# Designing a minibinder for a Brevundimonas adhesin-like protein

The target is a surface-adhesin protein E-like domain-containing protein from Brevundimonas, possibly just one domain of it.

Target sequence: MTFATAALAILIGGLAPAGAAPSQDVEMLSSGAPAEWRRFSESDSSTYLVDMASIVRNGDDASIRVARVSKRLAPGEYRHTVDQFGARCRAGETRVETSSDVADDGVTADTFAADEPWTPAPVNSLDDAVREMACGETEPSRQSFDSIRAWIDAGRP

Starting binder, 80 residues: MKKKDKDFTPEEREENERILKELEEELKELEEKAKTGKISKERKEALKAIAEEFYAEVGSKKQKKVAHKFIRVLQKFPLV

Computed backbone of the complex, before any changes:
């Protein structure tokens, strides 16, 4: 798996110090409020959820958290990723600001800056769906869950 | 866990640079295909599965960032 070694990190790491990502330095207004995870998309390998309680708007900028959960977890495994997305609602651009790797306990997280530029969200992409939700244009009709673990334990509805 | 760069021998550093150059080219090609929509749904799903498997297996933060970038490129393909 040659592309996995470190080359992408160097290409991306030429922009590397993103430790000042807003989500890491700002106490989230939803801290102390339960998450509202809802499934909104899936691939053959993963299911994607959005935390509707995590939406923050500041003018034309919005942010939202998105989880990616493998379909191949064994019983009792709750690992997943949480990407903090930024969206420019008028420009139609998105980026991931930070990514958190959540361990099998479903709670322990290690967070890194994703170091992404703003790019247009392509029509019918995951990014475009995320922008639409962050910007208030749509929302999933599915049931909300206050944790990814709870969603998994409920049978991934 | 990968060694820090300063802990590599000169020969290891040279090999790492060669591997990095190859990965830069591979990522650039994938990013271009993402912009043009020239990858089938089946190939996109296969690449996602490989990238997610790789993400789960790597232990260092640097390797996870690389795998994450690969996954991010694939997330920008149209879902059709």
């Amino acid at each position: 798996m040659t592309f996995a070694t470190a080359a992408l990190a160097i290409l991306i790491g030429g922009l590397a110090p993103a430790g000042a990502a807003p989500s890491q330095d700002v106490e989230m207004l939803s801290s102390g409020a339960p998450a509202e995870w809802r499934r909104f998309s899936e691939s053959d390998s993963s299911t994607y959820l959005v935390d509707m309680a995590s939406i923050v708007r500041n003018g034309d900028d919005a942010s939202i958290r998105v989880a990616r959960v493998s379909k191949r977890l064994a019983p009792g495994e709750y690992r997943h990723t949480v990407d903090q997305f930024g969206a420019r609602c008028r420009a139609g651009e998105t980026r991931v600001e930070t990514s958190s790797d959540v361990a099998d306990d479903g709670v322990t997280a290690d967070t890194f800056a994703a170091d992404e530029p703003w790019t247009p969200a392509p029509v019918n992409s995951l990014d475009d769906a995320v922008r639409e939700m962050a910007c208030g244009e749509t929302e999933p009709s599915r049931q909300s869950f206050d944790s990814i673990r709870a969603w998994i334990d409920a049978g991934r509805p | 866990m990968k060694k820090k760069d300063k802990d590599f021998t000169p020969e290891e550093r040279e090999e790492n640079e060669r591997i990095l150059k190859e990965l830069e080219e591979e990522l650039k090609e994938l990013e271009e295909k993402a912009k043009t929509g020239k990858i089938s749904k089946e190939r996109k799903e296969a690449l996602k599965a490989i990238a997610e498997e790789f993400y789960a297996e790597v232990g260092s933060k640097k390797q996870k960032k690389v795998a994450h970038k690969f996954i991010r490129v694939l997330q920008k393909f149209p879902l059709v």

The target site spans several strands, nearby loops and a short helical segment. It mixes acidic residues (Asp83, Asp101, Asp110, Asp115, Glu116, Asp127) with nonpolar ones (Phe85, Val96, Phe112, Leu126), and the binder meets it with helices 2 and 3. All structures and binding outcomes here are computed, not measured. Each mutant is compared with the incumbent, the best design so far.

## 1. I71Y and L79M

Q: What happens with I71Y in helix 3 and L79M near the C terminus?

A: The modelled interface deteriorates. Tyr71 keeps isoleucine's contact with target Arg68 and adds a hydrogen bond, but binder Glu52 loses its salt bridge to that arginine. Met79 only grazes target Asn124, with which Leu79 shared a backbone hydrogen bond. Either mutation could be responsible, and the starting design stays.

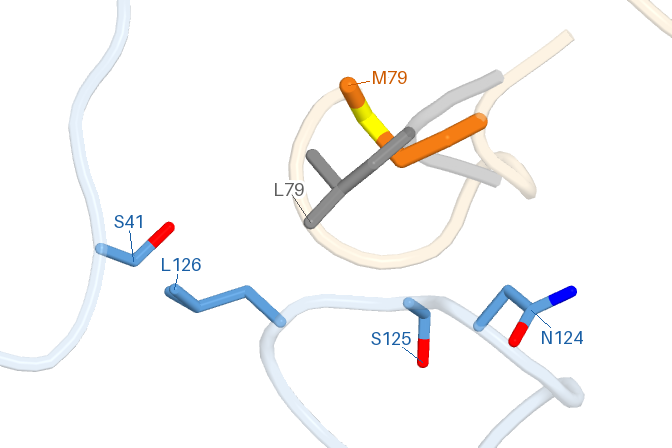
L79M near target Asn124, Ser125 and Leu126, with the old side chain gray, the new one orange and target residues blue. Throughout, dashed lines are the polar contacts of just the one model drawn; the text goes by what most predictions agree on, which may be fewer bonds.

## 2. E22Y and K64F

Q: How does the binder fare with E22Y in helix 1 and K64F in helix 3?

A: The predicted effect is strongly negative, and the mutant cannot be placed reliably on the target. Glu22 had no lasting target contact, whereas Lys64 formed a salt bridge with target Asp101. Phenylalanine cannot pair with a carboxylate that way, making K64F the likelier cause, though it is not tested alone.

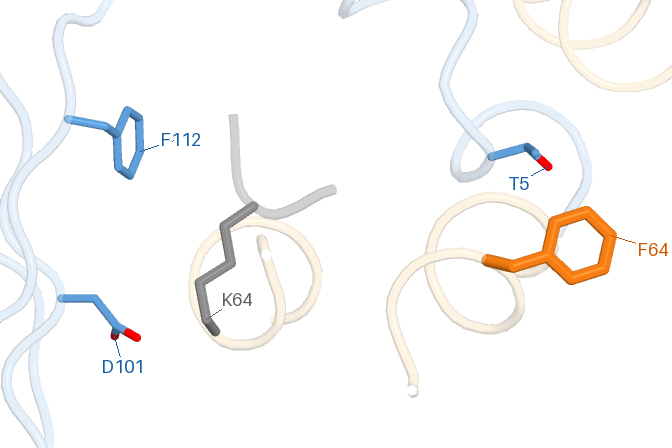
K64F with target Thr5, Asp101 and Phe112.

## 3. K2R, A51G and E53K

Q: What comes of K2R near the N terminus, with A51G and E53K in helix 2?

A: This mutant is predicted to bind more tightly and becomes the incumbent. Arg2 forms a salt bridge with target Asp101, which Lys2 did not. Position 51 remains clear of the target, and position 53 gives up a faint contact with target Arg72. As the binder resettles, its His68 gains a hydrogen bond to target Ser99, while its Glu52 loses the bridge to target Arg68. Added positive charge plausibly suits this acidic site, but the three mutations share the credit.

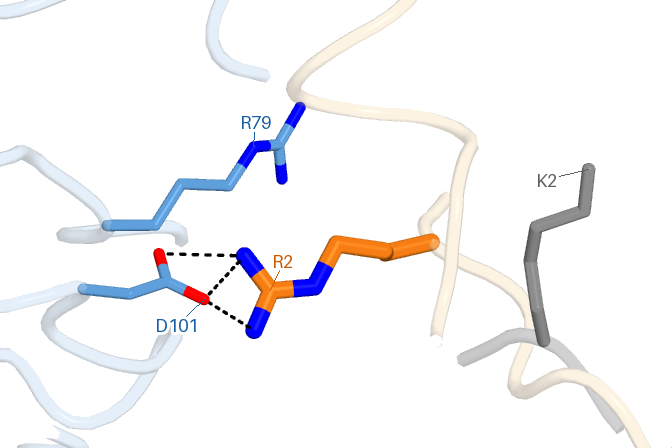
K2R with target Arg79 and Asp101.

## 4. V66A and H68W

Q: What do V66A and H68W, both in helix 3, do?

A: They are disfavored by the calculation. Position 66 is off the interface in both designs. Trp68 retains histidine's hydrogen bonds to target Asp83 and Ser99, but trades target Phe112 for Ala114 and Glu116. The larger ring may displace the binder, whose Tyr55 loses touch with target Thr81.

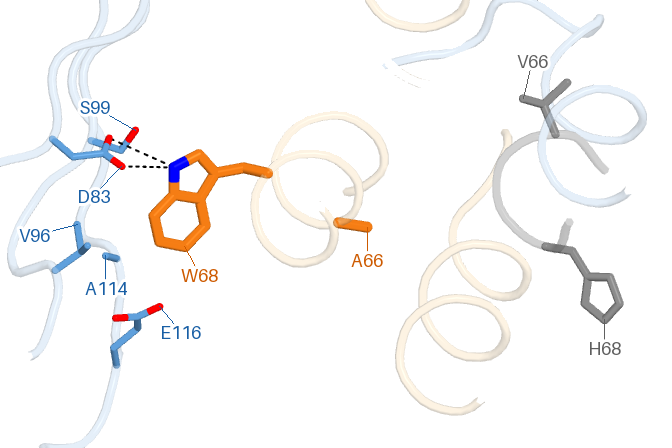
H68W and V66A with target Asp83, Val96, Ser99, Ala114 and Glu116.

## 5. F77Y and P78D

Q: How do F77Y and P78D in the C-terminal loop compare with the incumbent?

A: The modelled interface deteriorates sharply. Phe77 and Pro78 brushed the target loop around Asn124, and neither replacement does. Farther away, binder Glu45 and Glu52 lose hydrogen bonds to target Asp44 and Ser46. Replacing a rigid proline with a negative charge may unsettle the tail beside an acidic surface.

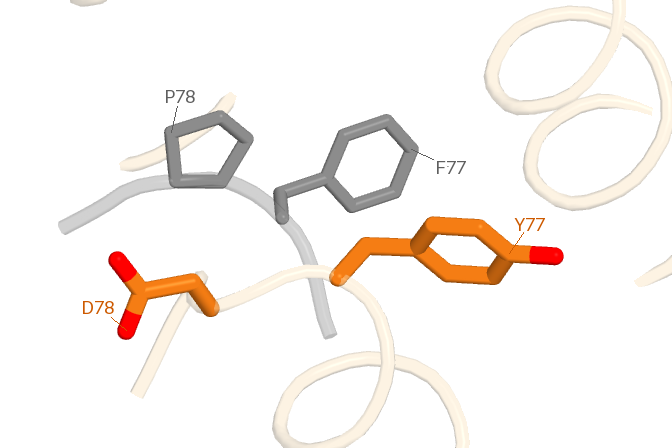
P78D and F77Y, with no target residue close enough to be drawn.

## 6. K48L and F77M

Q: What is the effect of K48L in helix 2 together with F77M?

A: The predicted effect is positive, and both mutations are kept. Leu48 skims target Ser43, where lysine skimmed Ser43 and Ser45, and Met77 makes no lasting contact. Binder Glu52 regains its bridge to target Arg68, while binder Lys76 lets go of target Thr119 and Pro122. These exchanges do not clearly explain the gain.

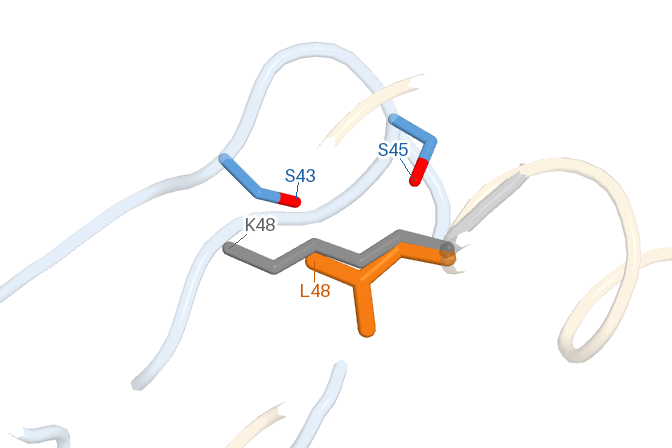
K48L with target Ser43 and Ser45.

## 7. E15M and K33L

Q: What if helix 1 receives E15M and K33L?

A: The calculation favors the pair, making this the new incumbent. Neither old residue held the target; Met15 still does not, and Leu33 just reaches target Met1. Binder Phe70 and Ile71 now rest against target Phe3 and Arg68 respectively, although the Glu52 bridge disappears again. A less polar helix 1 may suit the target's hydrophobic N terminus, but the direct evidence is thin.

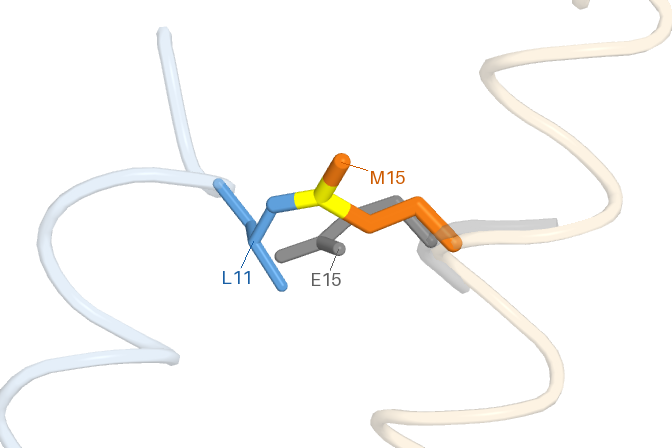
E15M with target Leu11.

## 8. F54H and Y55K

Q: How does the design respond to F54H and Y55K in helix 2?

A: It is predicted to bind more weakly, so the incumbent stands. His54 loses phenylalanine's nonpolar contact with target Leu8. Tyr55 lay against target Thr81 and Asp101, hydrogen-bonding to the latter. Lys55 makes a salt bridge with Asp101 but also approaches the positive target Arg68. Repulsion and lost packing may outweigh the new bridge.

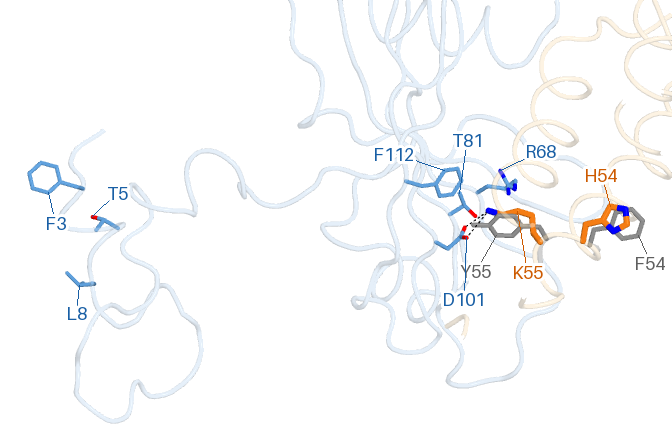
Y55K and F54H with target Leu8, Arg68, Thr81 and Asp101.

## 9. V58T and F70K

Q: What follows from V58T, in the loop after helix 2, and F70K in helix 3?

A: The prediction is essentially unchanged, and neither is adopted. Position 58 stays off the target. Lys70 gives up phenylalanine's contact with target Phe3, as do binder Glu26 and Leu47. This suggests that holding Phe3 contributes little.

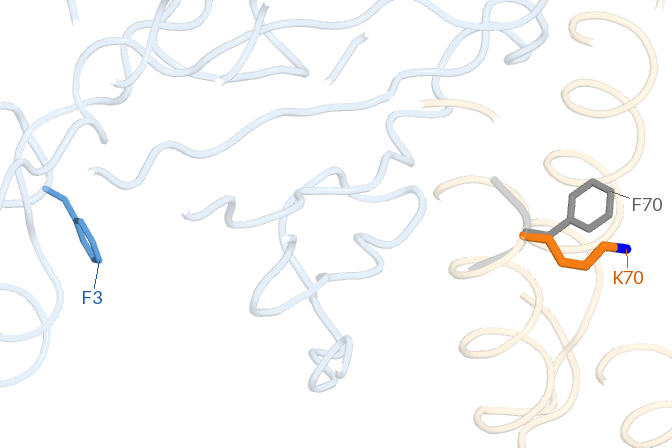
F70K with target Phe3.

## 10. Y55R and E57A

Q: Where do Y55R and E57A, both in helix 2, leave the design?

A: They are strongly disfavored by the calculation. Arg55 keeps none of tyrosine's contacts with target Thr81 and Asp101, and Ala57 loses glutamate's marginal ones with target Ala9 and Ile12. Binder Glu45 also leaves target Ser43 and Asp44. Both mutants with a positive residue at 55 fare worse, suggesting that the aromatic ring matters, although each carries a second mutation.

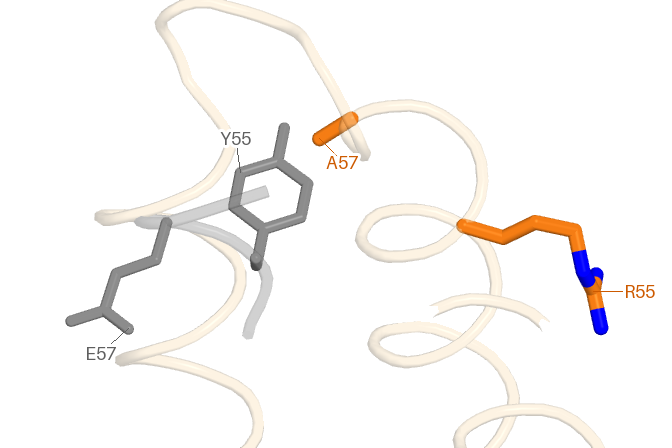
Y55R and E57A, with no target residue near enough to appear.

## 11. E26D and L30F

Q: What do E26D and L30F in helix 1 bring?

A: The predicted effect is negative. The shorter Asp26 no longer reaches target Phe3, while Phe30 finds target Met1, which leucine did not. The binder moves, separating its Ile71 from target Arg68 and its Pro78 from target Pro122. Since Phe3 seems dispensable, this repositioning may matter more.

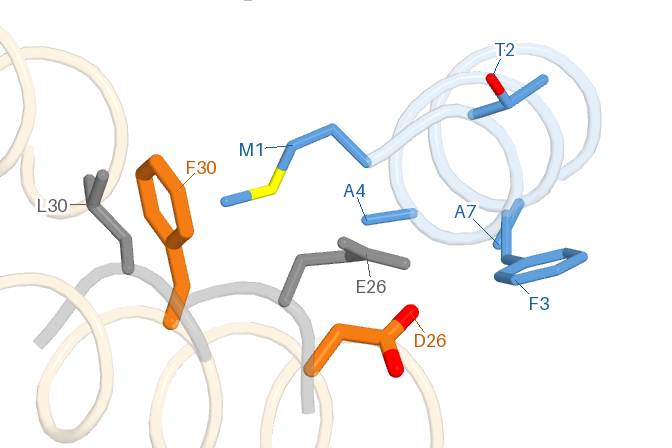
E26D and L30F with target Met1, Thr2 and Phe3.

## 12. E52H and K65H

Q: How does the binder do with E52H in helix 2 and K65H in helix 3?

A: It is predicted to bind far more weakly. Glu52 hydrogen-bonded to target Ser45 and Ser46, whereas His52 turns to target Arg68. His65 still touches target Phe112 and moves its hydrogen bond from the Ala113 backbone to that of Ala114, but loses lysine's salt bridge with Asp115. Mostly neutral histidine probably substitutes poorly for one or both charges.

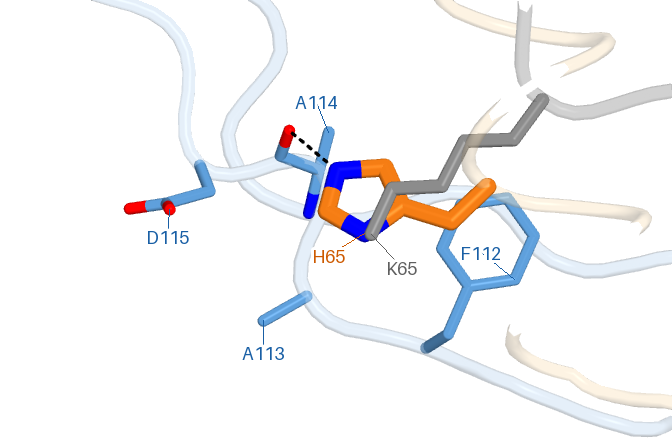
K65H with target Phe112, Ala113, Ala114 and Asp115.

## 13. E22D, L47R and E57R

Q: What results from E22D in helix 1, with L47R and E57R in helix 2?

A: The predicted effect is about neutral, and the incumbent remains. Arg47 loses leucine's contact with target Phe3. Asp22 and Arg57 shed glancing contacts with target Ala7 and Leu8, and Ala9 and Ile12, respectively. The target's N-terminal segment again looks peripheral. As in mutant 9, binder Tyr55 also loses its hydrogen bond to target Asp101 without evident cost.

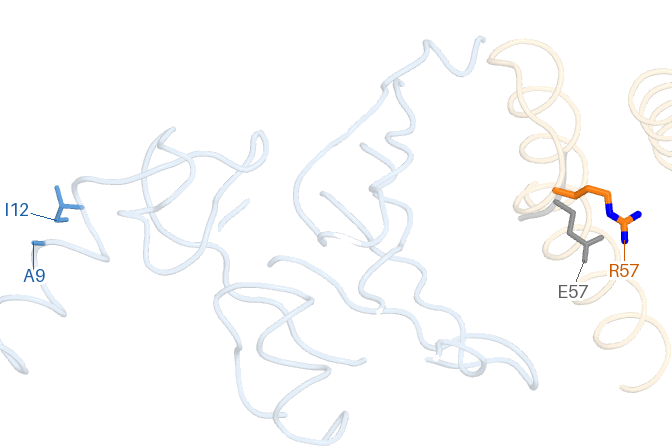
E57R with target Ala9 and Ile12.

## 14. I71A and P78D

Q: What happens when I71A in helix 3 accompanies P78D?

A: The modelled interface deteriorates. The small Ala71 scarcely reaches target Arg68, against which isoleucine rested, and Asp78 loses proline's contact with target Pro122. As in mutant 5, binder Glu45 loses its hydrogen bond to the target Asp44 backbone. The repetition casts suspicion on P78D without isolating it.

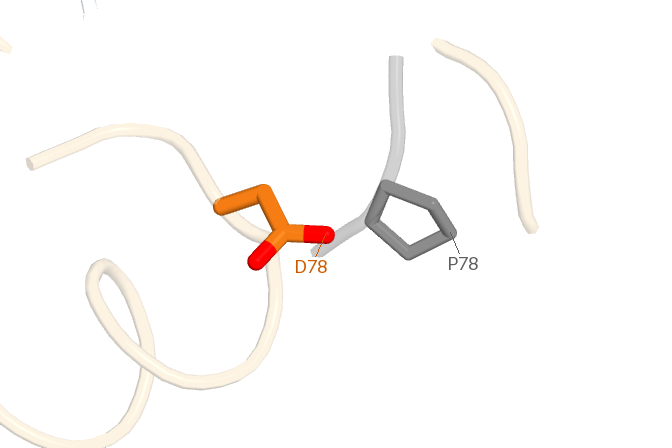
P78D, with no target residue within drawing range.

## 15. I50V and R72Q

Q: How do I50V in helix 2 and R72Q in helix 3 turn out?

A: The predicted effect is large and negative. Val50 loses only a faint contact with target Phe3. Arg72, however, lay along target Phe85 and Val96 and formed salt bridges with Glu116 and Asp127. The shorter, neutral Gln72 keeps Val96 and hydrogen-bonds to target Asp83, but forms neither bridge. Binder Gln75 also detaches from target Leu126. Losing the arginine is the likelier cause.

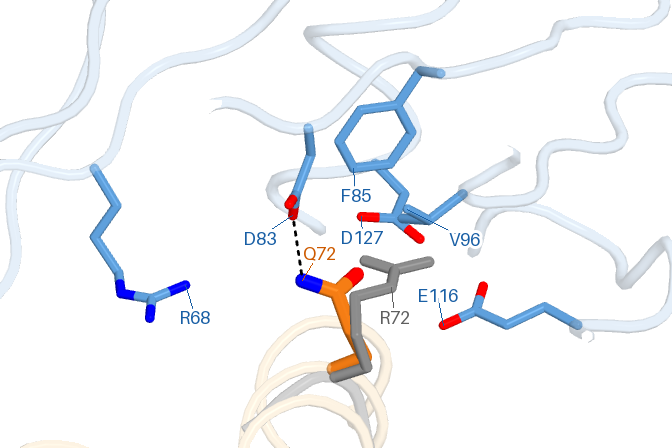
R72Q with target Asp83, Phe85, Val96, Glu116 and Asp127.

## 16. K3Y, K69T and K76E

Q: What about K3Y near the N terminus, with K69T and K76E in helix 3?

A: The calculation disfavors this mutant. Tyr3 and Thr69 lose the lysines' light contacts with target Ala16 and Ala114. Lys76 rested against target Asp127, whereas Glu76 puts a negative charge near both Asp127 and Glu116. Repulsion is a plausible explanation, although three lysines go at once.

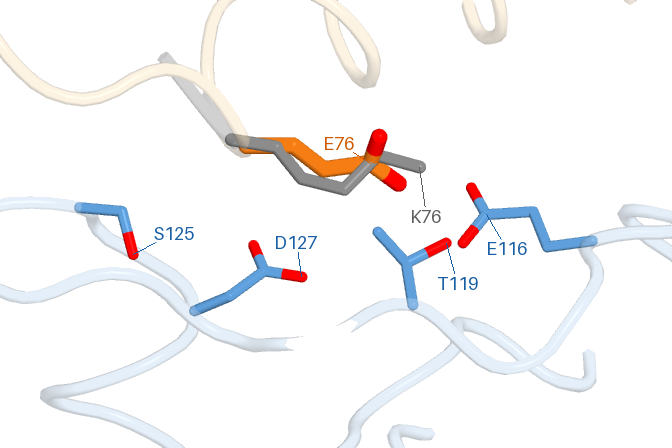
K76E with target Glu116, Thr119, Ser125 and Asp127.

## What this target wants from a binder

The best design is mutant 7, which carries K2R, E15M, K33L, K48L, A51G, E53K and F77M. The calculation favors it strongly over the start and models its interface with confidence.

Final binder: MRKKDKDFTPEEREMNERILKELEEELKELEELAKTGKISKERKEALLAIGEKFYAEVGSKKQKKVAHKFIRVLQKMPLV

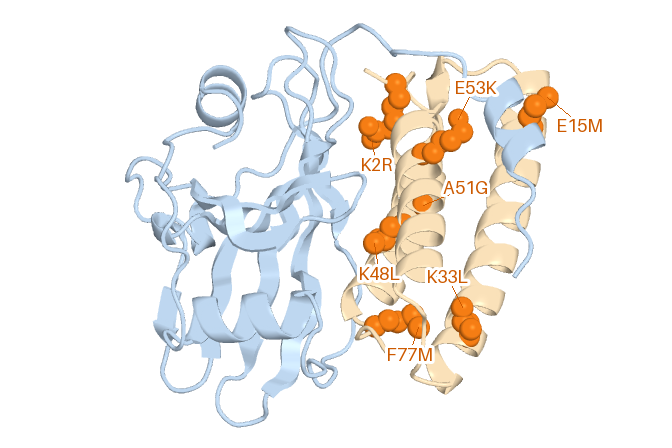
The final complex, with the target pale blue, the binder pale orange and side chains that differ from the start as orange spheres.

Mutations always came in groups, so individual roles are inferred. The predictions favor long, positive binder side chains facing the target's acids: Arg72 at Glu116 and Asp127, Lys64 at Asp101, Lys65 at Asp115, Lys76 beside Asp127, and Arg2 at Asp101 and Asp110.

They also favor keeping the binder's aromatic Tyr55 against target Thr81 and Asp101, its compact, hydrogen-bonding His68 at target Asp83 and Ser99, and its Glu52 at target Ser45 and Ser46. The medium-sized, nonpolar Ile71 and the rigid Pro78 appear worth retaining too, while contacts with target Phe3 seem optional.

The changes to avoid, by these predictions, are removing the positive charge at binder positions 64, 65 or 72, placing acids at 76 or 78, enlarging 68, and putting a positive residue at 55, near target Arg68.